Biochemist: The target is a DUF4279 domain-containing protein from Microbacterium.

Target sequence: MEDESGGLPAEADDAETTVDVDVDAEDEDDDFGWVIVTLTVFAPVAIDKLSAFEWTGEAKDGVRSYGLGTIRIDEPDTDRRVHALDSAVSTLLDLLSDVPREVLFDEASFVRLFMTFGRGAQTLLPALIQKIAAVNATVWIDT

Starting minibinder: MGIEAILQLLDEYIKSGGKKTILILAVDPETGSAILIVETYDEEEDIFYLYIYNSDGELIDVIEVDPEKEDLEIVLRKAAKEYIKQ

Here is the predicted structure of the unmutated complex.
Amino acid sequence: MEDESGGLPAEADDAETTVDVDVDAEDEDDDFGWVIVTLTVFAPVAIDKLSAFEWTGEAKDGVRSYGLGTIRIDEPDTDRRVHALDSAVSTLLDLLSDVPREVLFDEASFVRLFMTFGRGAQTLLPALIQKIAAVNATVWIDT
Amino acid sequence: MGIEAILQLLDEYIKSGGKKTILILAVDPETGSAILIVETYDEEEDIFYLYIYNSDGELIDVIEVDPEKEDLEIVLRKAAKEYIKQ
């Protein structure tokens, strides 16, 4: 029997599962509930405020690269994970607070916020998107 | 102009799972307009395709990239900057 509408509005039949006694099987979805975010800045000029983050002393094609950090989140609860992502991104973006706006928005500059997600629902909050846009960052997601 | 449609499209791509796809979201801080670039790979032709969507979730362009002739990361960065101003 095929059911054309699967979206029941209330508590669907929820089979209570007992505690899983075999917890170290690799076939369980341990790819669930993680996020990794990395902030990188590419600029045509030296950014003195970010000097500690510069990847190398060599500019390739006149472009300098700054790795501002990577944050890993492991949070199986979806609401907590969404807010942890917001907090982690905000922490990374705060490192740009003292960078001159004209440097971040230069046409030769590129601010990249790179994300990878494990399994599980993930949402980018609208307020977070506004923070990302405010520093001219582009979100890159490897699925 | 709102970006709810493009964010829903982004969410759907994130949830689709398991395709080796790069998603790029750019938002213009002055206008609030957004673009989404979806990078896919055709193994038979060894060609990447960039599907570019506007804020309303409408497909506005498709770009072919031959990885033997162009640096894909550079093309992606340029596309993100160019199309957000359209």

Structural biologist: All structures and outcomes here come from computed predictions, not measurements.

Biochemist: In the first trial, does p.Leu10Tyr/p.Leu23Glu/p.Glu73Arg in the binder improve predicted binding?

Structural biologist: No, it makes it far worse. Originally, Leu10 touches target Ile141, Leu23 pairs with that residue's backbone, and Glu73 forms a salt bridge with target Arg112. The variant cannot be placed reliably, so contacts cannot assign blame.

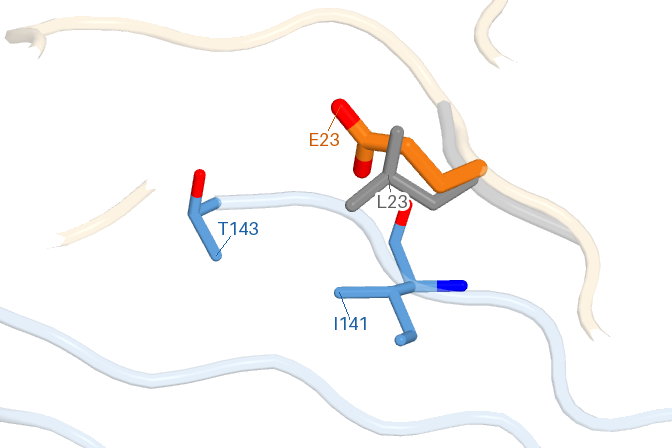
Binder p.Leu23Glu beside target Ile141 and Thr143, with the old side chain gray, the new orange and target residues blue. Here and below, any dashes link polar atoms that lie close in one sampled model; some don't hold up in repeat predictions, and the text doesn't count them.

Biochemist: Does p.Glu73Leu/p.Leu76Tyr leave predicted binding intact?

Structural biologist: No, it impairs it severely. Position 73 trades its salt bridge for packing against target Phe110 and Trp140, while Tyr76 still meets Trp140. Lost charge pairing or added bulk could be responsible.

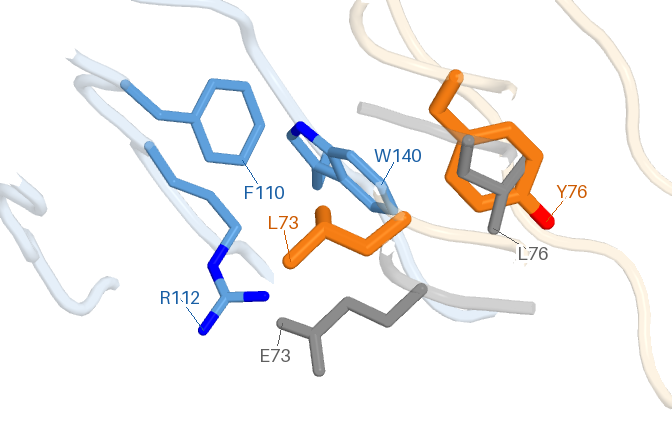
Binder p.Glu73Leu/p.Leu76Tyr with target Phe110, Arg112 and Trp140.

Biochemist: Tell me plainly whether p.Lys19Arg/p.Ala26Met/p.Lys81Ser helps or harms modelled binding.

Structural biologist: It harms it. Positions 19 and 26 remain marginal, but Ser81 loses lysine's hydrogen bonds to the target backbone at Asp106, Glu107 and Ser109, probably for lack of reach. Binder Glu73's salt bridge also disappears.

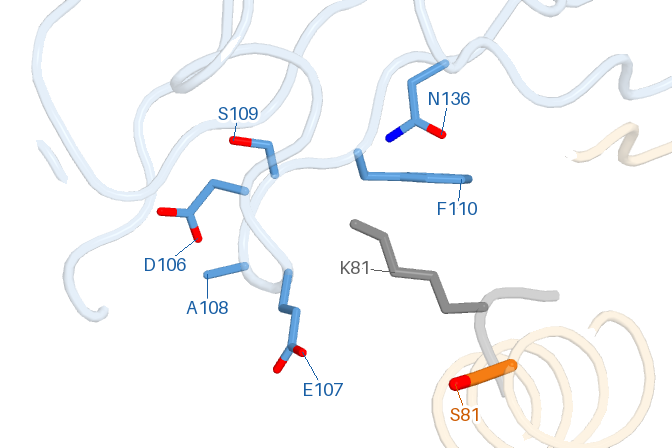
Binder p.Lys81Ser with target Asp106 through Phe110.

Biochemist: Does p.Ile22Lys/p.Leu25Tyr/p.Ala26Lys improve computed binding?

Structural biologist: No, it becomes much worse, although Tyr25 adds packing against target Val139 and Lys26 hydrogen-bonds to target Asn136 and Thr138. Those gains don't explain the result; partly burying polar groups on the binder's first strand might.

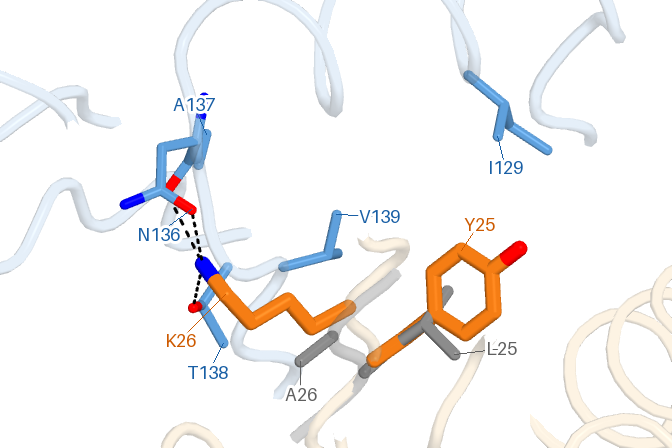
Binder p.Leu25Tyr/p.Ala26Lys with target Asn136, Thr138 and Val139.

Biochemist: Does predicted binding survive p.Val27Phe/p.Arg77Leu/p.Lys81Met intact?

Structural biologist: No, it suffers badly. Phe27 reaches beyond target Ala133 to Ile129 and Ile132, and Leu77 keeps arginine's aromatic partners. However, Met81 cannot donate lysine's hydrogen bonds, a loss that may outweigh the extra packing.

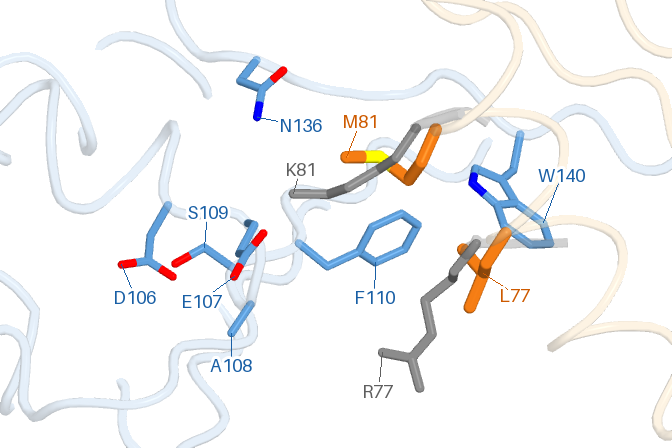
Binder p.Arg77Leu/p.Lys81Met with target Glu107, Phe110 and Trp140.

Biochemist: Is p.Val27Ile/p.Glu73Asn expected to help or harm binding?

Structural biologist: To harm it. Ile27 adds contact with target Ile129, but uncharged Asn73 gives up the salt bridge and only grazes target Trp140, plausibly the greater effect.

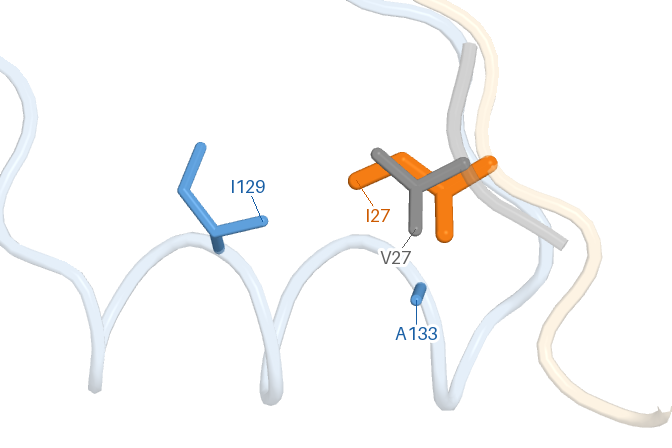
Binder p.Val27Ile with target Ile129 and Ala133.

Biochemist: Does p.Leu25Phe/p.Ala26Lys improve predicted binding?

Structural biologist: Yes, and this becomes the incumbent. Phe25 keeps the backbone pairing with target Val139 and adds packing there. Lys26 hydrogen-bonds to target Asn136 and Thr138, which alanine's side chain cannot do. The fourth trial also contains Lys26, so its loss probably reflects Lys22 or Tyr25's hydroxyl.

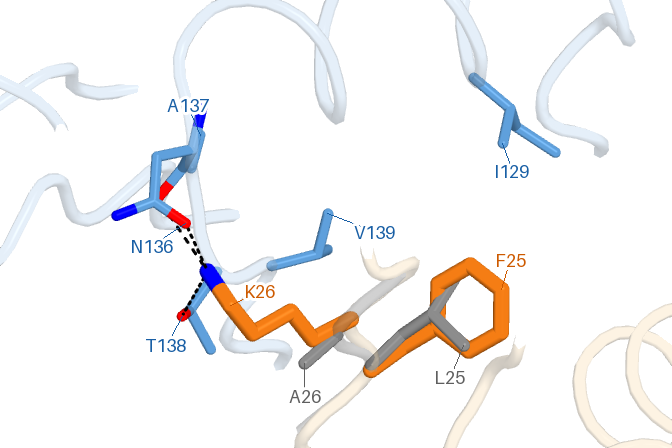
Binder p.Leu25Phe/p.Ala26Lys with target Asn136, Thr138 and Val139.

Biochemist: Does p.Thr21Ser/p.Leu23Gln/p.Lys85Ala leave modelled binding intact?

Structural biologist: No, it falls far below the incumbent's. Ser21 loses the hydrogen bonds to target Thr143, and Gln23 keeps its backbone pairing but loses packing against target Ile141 and Thr143. This end of the strand probably loosens. Position 85 has no lasting contact either way.

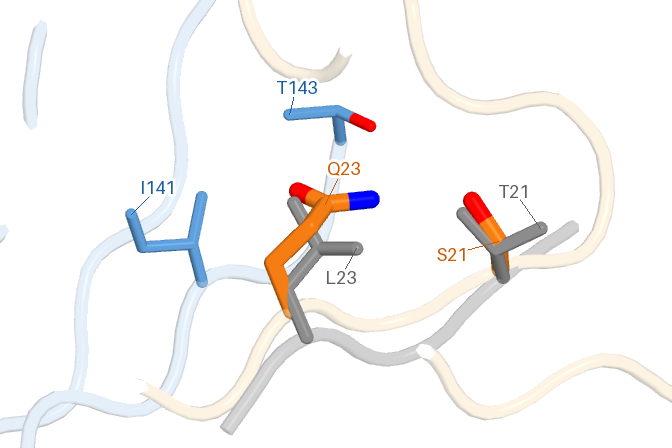
Binder p.Thr21Ser/p.Leu23Gln with target Ile141 and Thr143.

Biochemist: Tell me whether p.Ile22Leu/p.Lys26Ala helps or harms predicted binding.

Structural biologist: Neither, really, so the incumbent stays. Leu22 meets target Trp140 and Asp142 as isoleucine does, while Ala26 drops lysine's hydrogen bonds. That suggests Phe25 supplies much of the earlier gain, unless Leu22 compensates here.

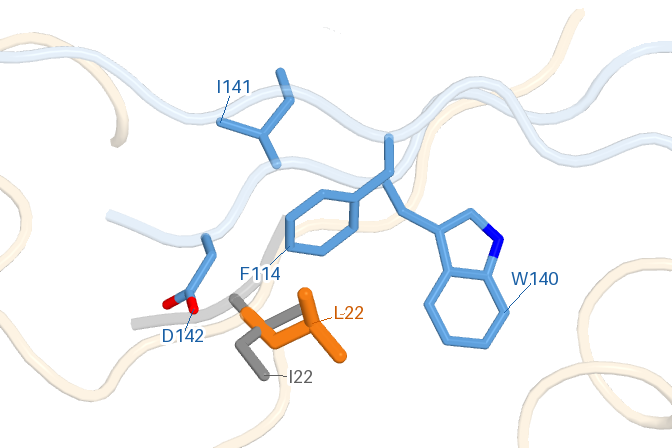
Binder p.Ile22Leu with target Trp140 and Asp142.

Biochemist: Does p.Asp11Asn/p.Ile24Val/p.Glu73Asp improve computed binding?

Structural biologist: Yes, giving a new incumbent. Where Asp11 hardly engages, Asn11 on the first helix rests against target Thr123 and hydrogen-bonds to the backbone of target Leu124. Binder Leu7, Ile14 and Phe25 gain packing too. Val24 and Asp73 still touch target Trp140, but the salt bridge goes, so it appears dispensable. No single replacement can take the credit.

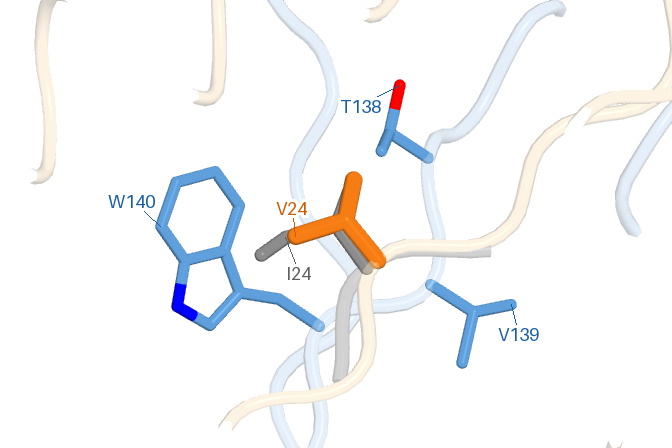
Binder p.Ile24Val with target Thr138, Val139 and Trp140.

Biochemist: Does p.Ile3Phe/p.Lys20Gly/p.Ile22Leu leave predicted binding intact?

Structural biologist: Yes, essentially untouched, and the incumbent stays. Phe3 adds packing against target Pro126, Ile129 and Gln130 without evident benefit. Loop position 20 remains peripheral, and Leu22 keeps isoleucine's partners.

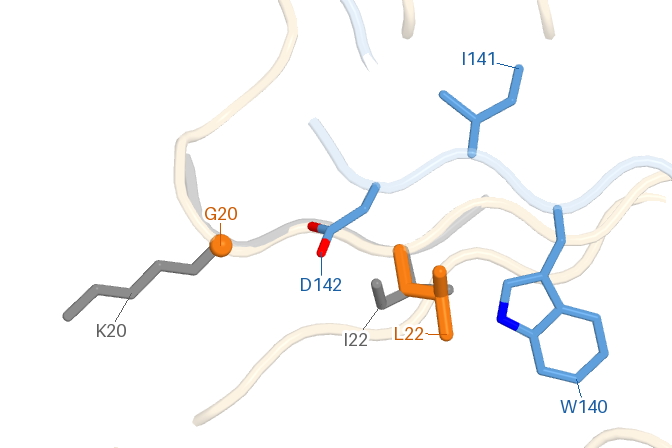
Binder p.Lys20Gly/p.Ile22Leu with target Trp140, Ile141 and Asp142.

Biochemist: Does p.Asn11Trp/p.Val27Lys/p.Asp73Tyr help or harm modelled binding?

Structural biologist: It harms it greatly. The binder shifts, and Trp11 loses asparagine's hold on target Thr123 and Leu124. Lys27 and Tyr73 still meet target Ala133 and Trp140, respectively. Bulky rings, or charge on a nonpolar patch, may be to blame.

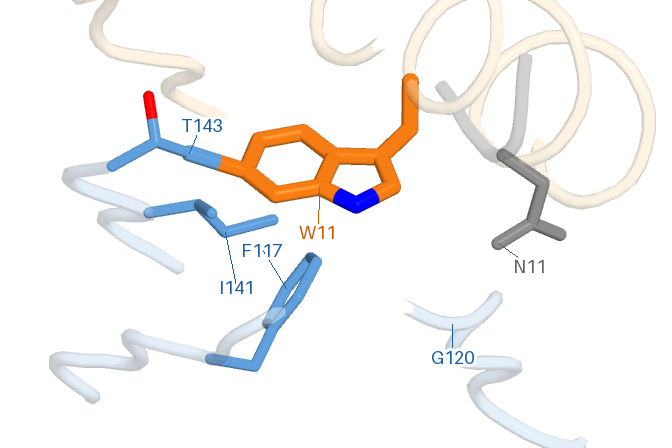
Binder p.Asn11Trp, with the old binder overlaid on the new pose, and target Phe117, Gly120, Ile141 and Thr143.

Biochemist: Does p.Ile22Met/p.Phe25His/p.Asp73Glu improve predicted binding?

Structural biologist: No, it makes it far worse. Met22 pairs with target Ile141 instead of lying against Trp140 and Asp142, and His25 leaves target Ile129 and Val139 for Thr138, suggesting that the strand slips out of register. Glu73 has no stable contact.

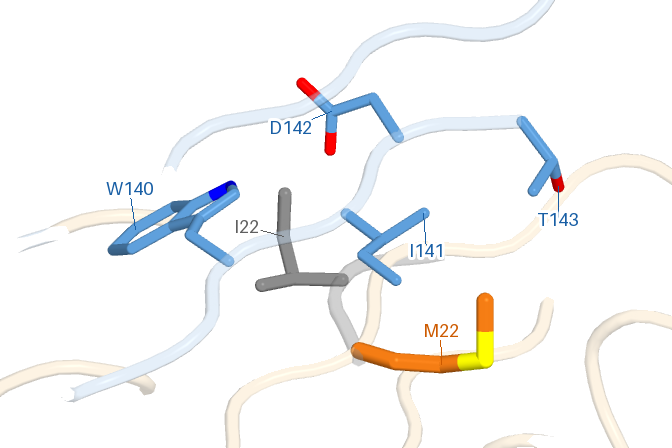
Binder p.Ile22Met with target Trp140 through Thr143.

Biochemist: Does p.Asn11Arg/p.Leu76Ile/p.Arg77Glu leave computed binding intact?

Structural biologist: No, it impairs it. Ile76 still touches target Trp140, and Glu77 gains hydrogen bonds and a salt bridge to target Arg112. But Arg11 disengages and binder Leu7 and Ile14 lose packing, apparently costing the first helix more than the second gains.

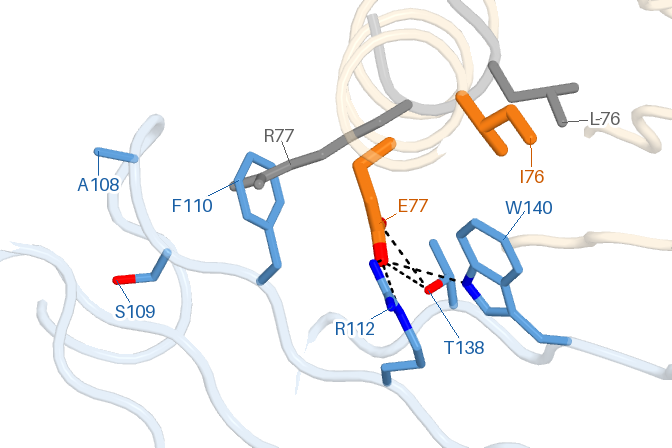
Binder p.Leu76Ile/p.Arg77Glu with target Phe110, Arg112, Thr138 and Trp140.

Biochemist: Tell me plainly whether p.Ile3Phe/p.Ile22Leu/p.Glu39Asp helps or harms predicted binding.

Structural biologist: Neither, really. Phe3 again adds contacts around target Pro126, Leu22 preserves the existing packing, and neither acid at binder position 39 engages the target steadily.

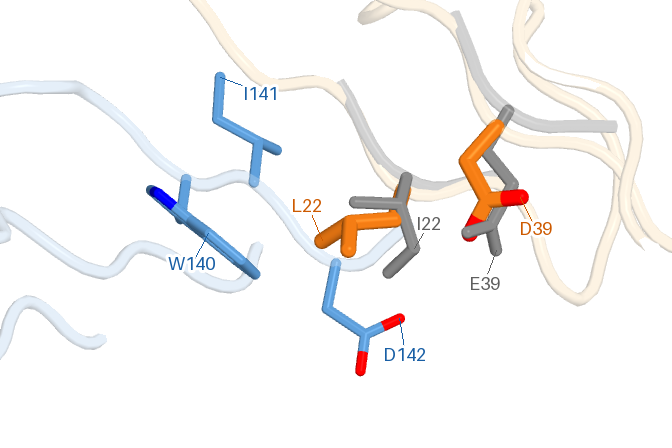
Binder p.Ile22Leu/p.Glu39Asp with target Trp140, Ile141 and Asp142.

Biochemist: Does p.Lys20Gly/p.Ile22Leu improve modelled binding?

Structural biologist: No, it's roughly neutral. Gly20, like lysine, only brushes target Thr143, and leucine seems an equivalent hydrophobic partner for target Trp140.

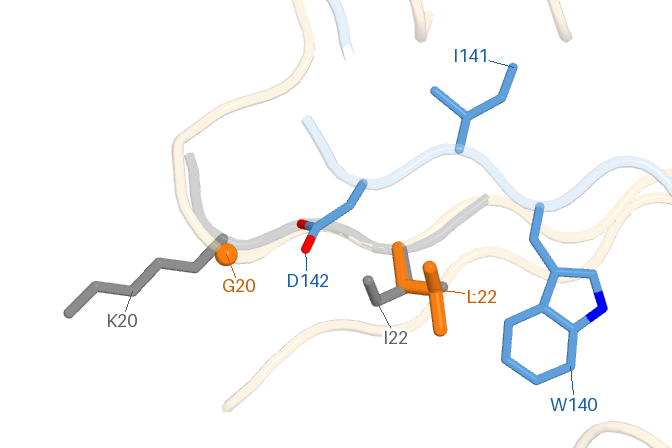
Binder p.Lys20Gly/p.Ile22Leu with target Trp140 through Asp142.

Biochemist: Does p.Lys20Gly/p.Asp46Gly leave predicted binding intact?

Structural biologist: Yes, essentially unchanged, so the incumbent remains. Position 20 skims target Thr143 and position 46 has no persistent contact, before or after, so these side chains probably contribute little.

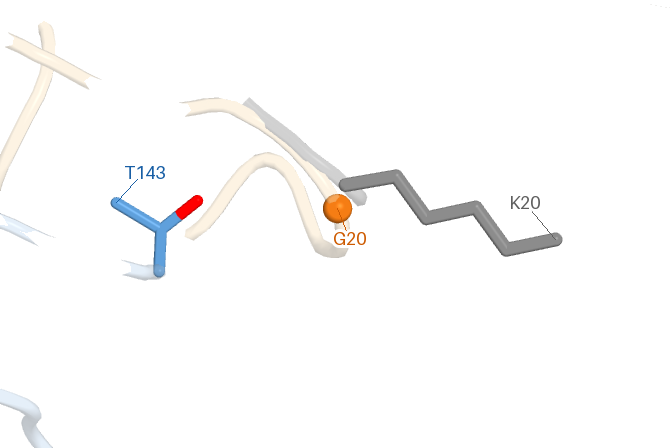
Binder p.Lys20Gly with target Thr143.

Biochemist: Is p.Asn11Phe/p.Ile14Trp predicted to help or harm binding?

Structural biologist: To harm it severely. Asn11's hydrogen bond disappears, as does Ile14's packing against target Phe117, Gln122, Leu124 and Ile141. The binder shifts and neither ring finds a steady partner, suggesting that this helix face cannot accommodate both.

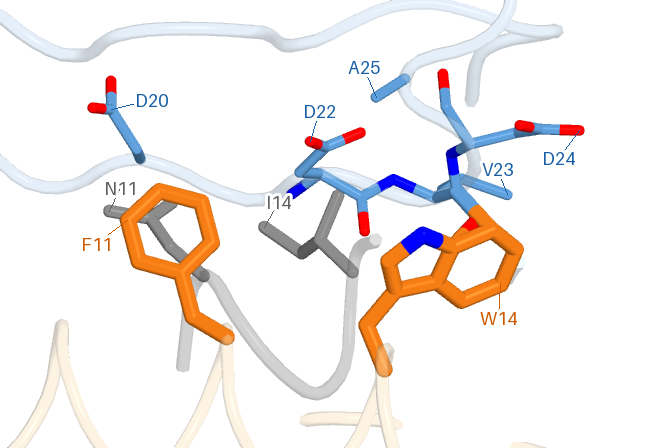
Binder p.Asn11Phe/p.Ile14Trp, with the old binder overlaid on the new pose, and target Asp20 and Asp22 through Ala25.

Biochemist: Which design comes out best overall?

Structural biologist: The incumbent from the tenth trial, which carries p.Asp11Asn/p.Ile24Val/p.Leu25Phe/p.Ala26Lys/p.Glu73Asp. It has a confidently modelled interface and is predicted to bind better than the starting design.

Its sequence: MGIEAILQLLNEYIKSGGKKTILVFKVDPETGSAILIVETYDEEEDIFYLYIYNSDGELIDVIEVDPEKEDLDIVLRKAAKEYIKQ

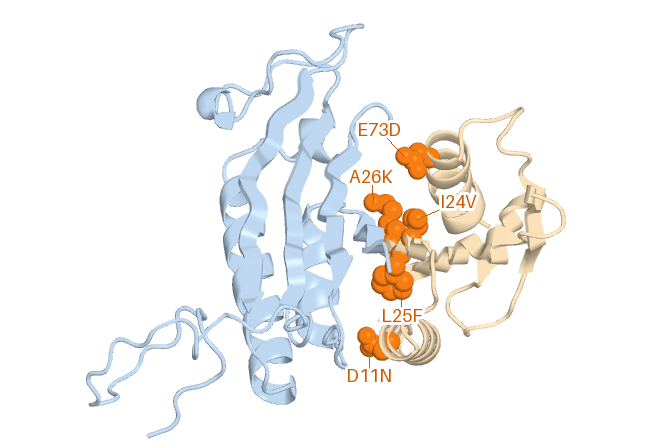
The final complex, with the target pale blue, the binder pale orange and side chains that differ from the start as orange spheres.

Biochemist: What does this target want from a binder?

Structural biologist: The predictions favor a paired strand flanked by two helices. Binder Thr21, Leu23 and Phe25 bond backbone to backbone with target Thr143, Ile141 and Val139. The strand's side chains are best kept mostly nonpolar: isoleucine or leucine at 22, leucine at 23, phenylalanine at 25, and valine at 24 and 27. Lys26's hydrogen bonds seem optional.

On the binder's first helix, they favor aliphatic Leu7 and Ile14 with compact, polar Asn11. On the second, Asp73 and Leu76 meet target Trp140, Arg77 lies against target Phe110, and Lys81 reaches the backbone of target Glu107.

They disfavor designs with bulky residues at 11 and 14, polar replacements at 22, 23 or 25, or no lysine at 81, though each appears only alongside other replacements. Extra contacts alone do not reliably improve predicted binding, especially when existing ones are lost.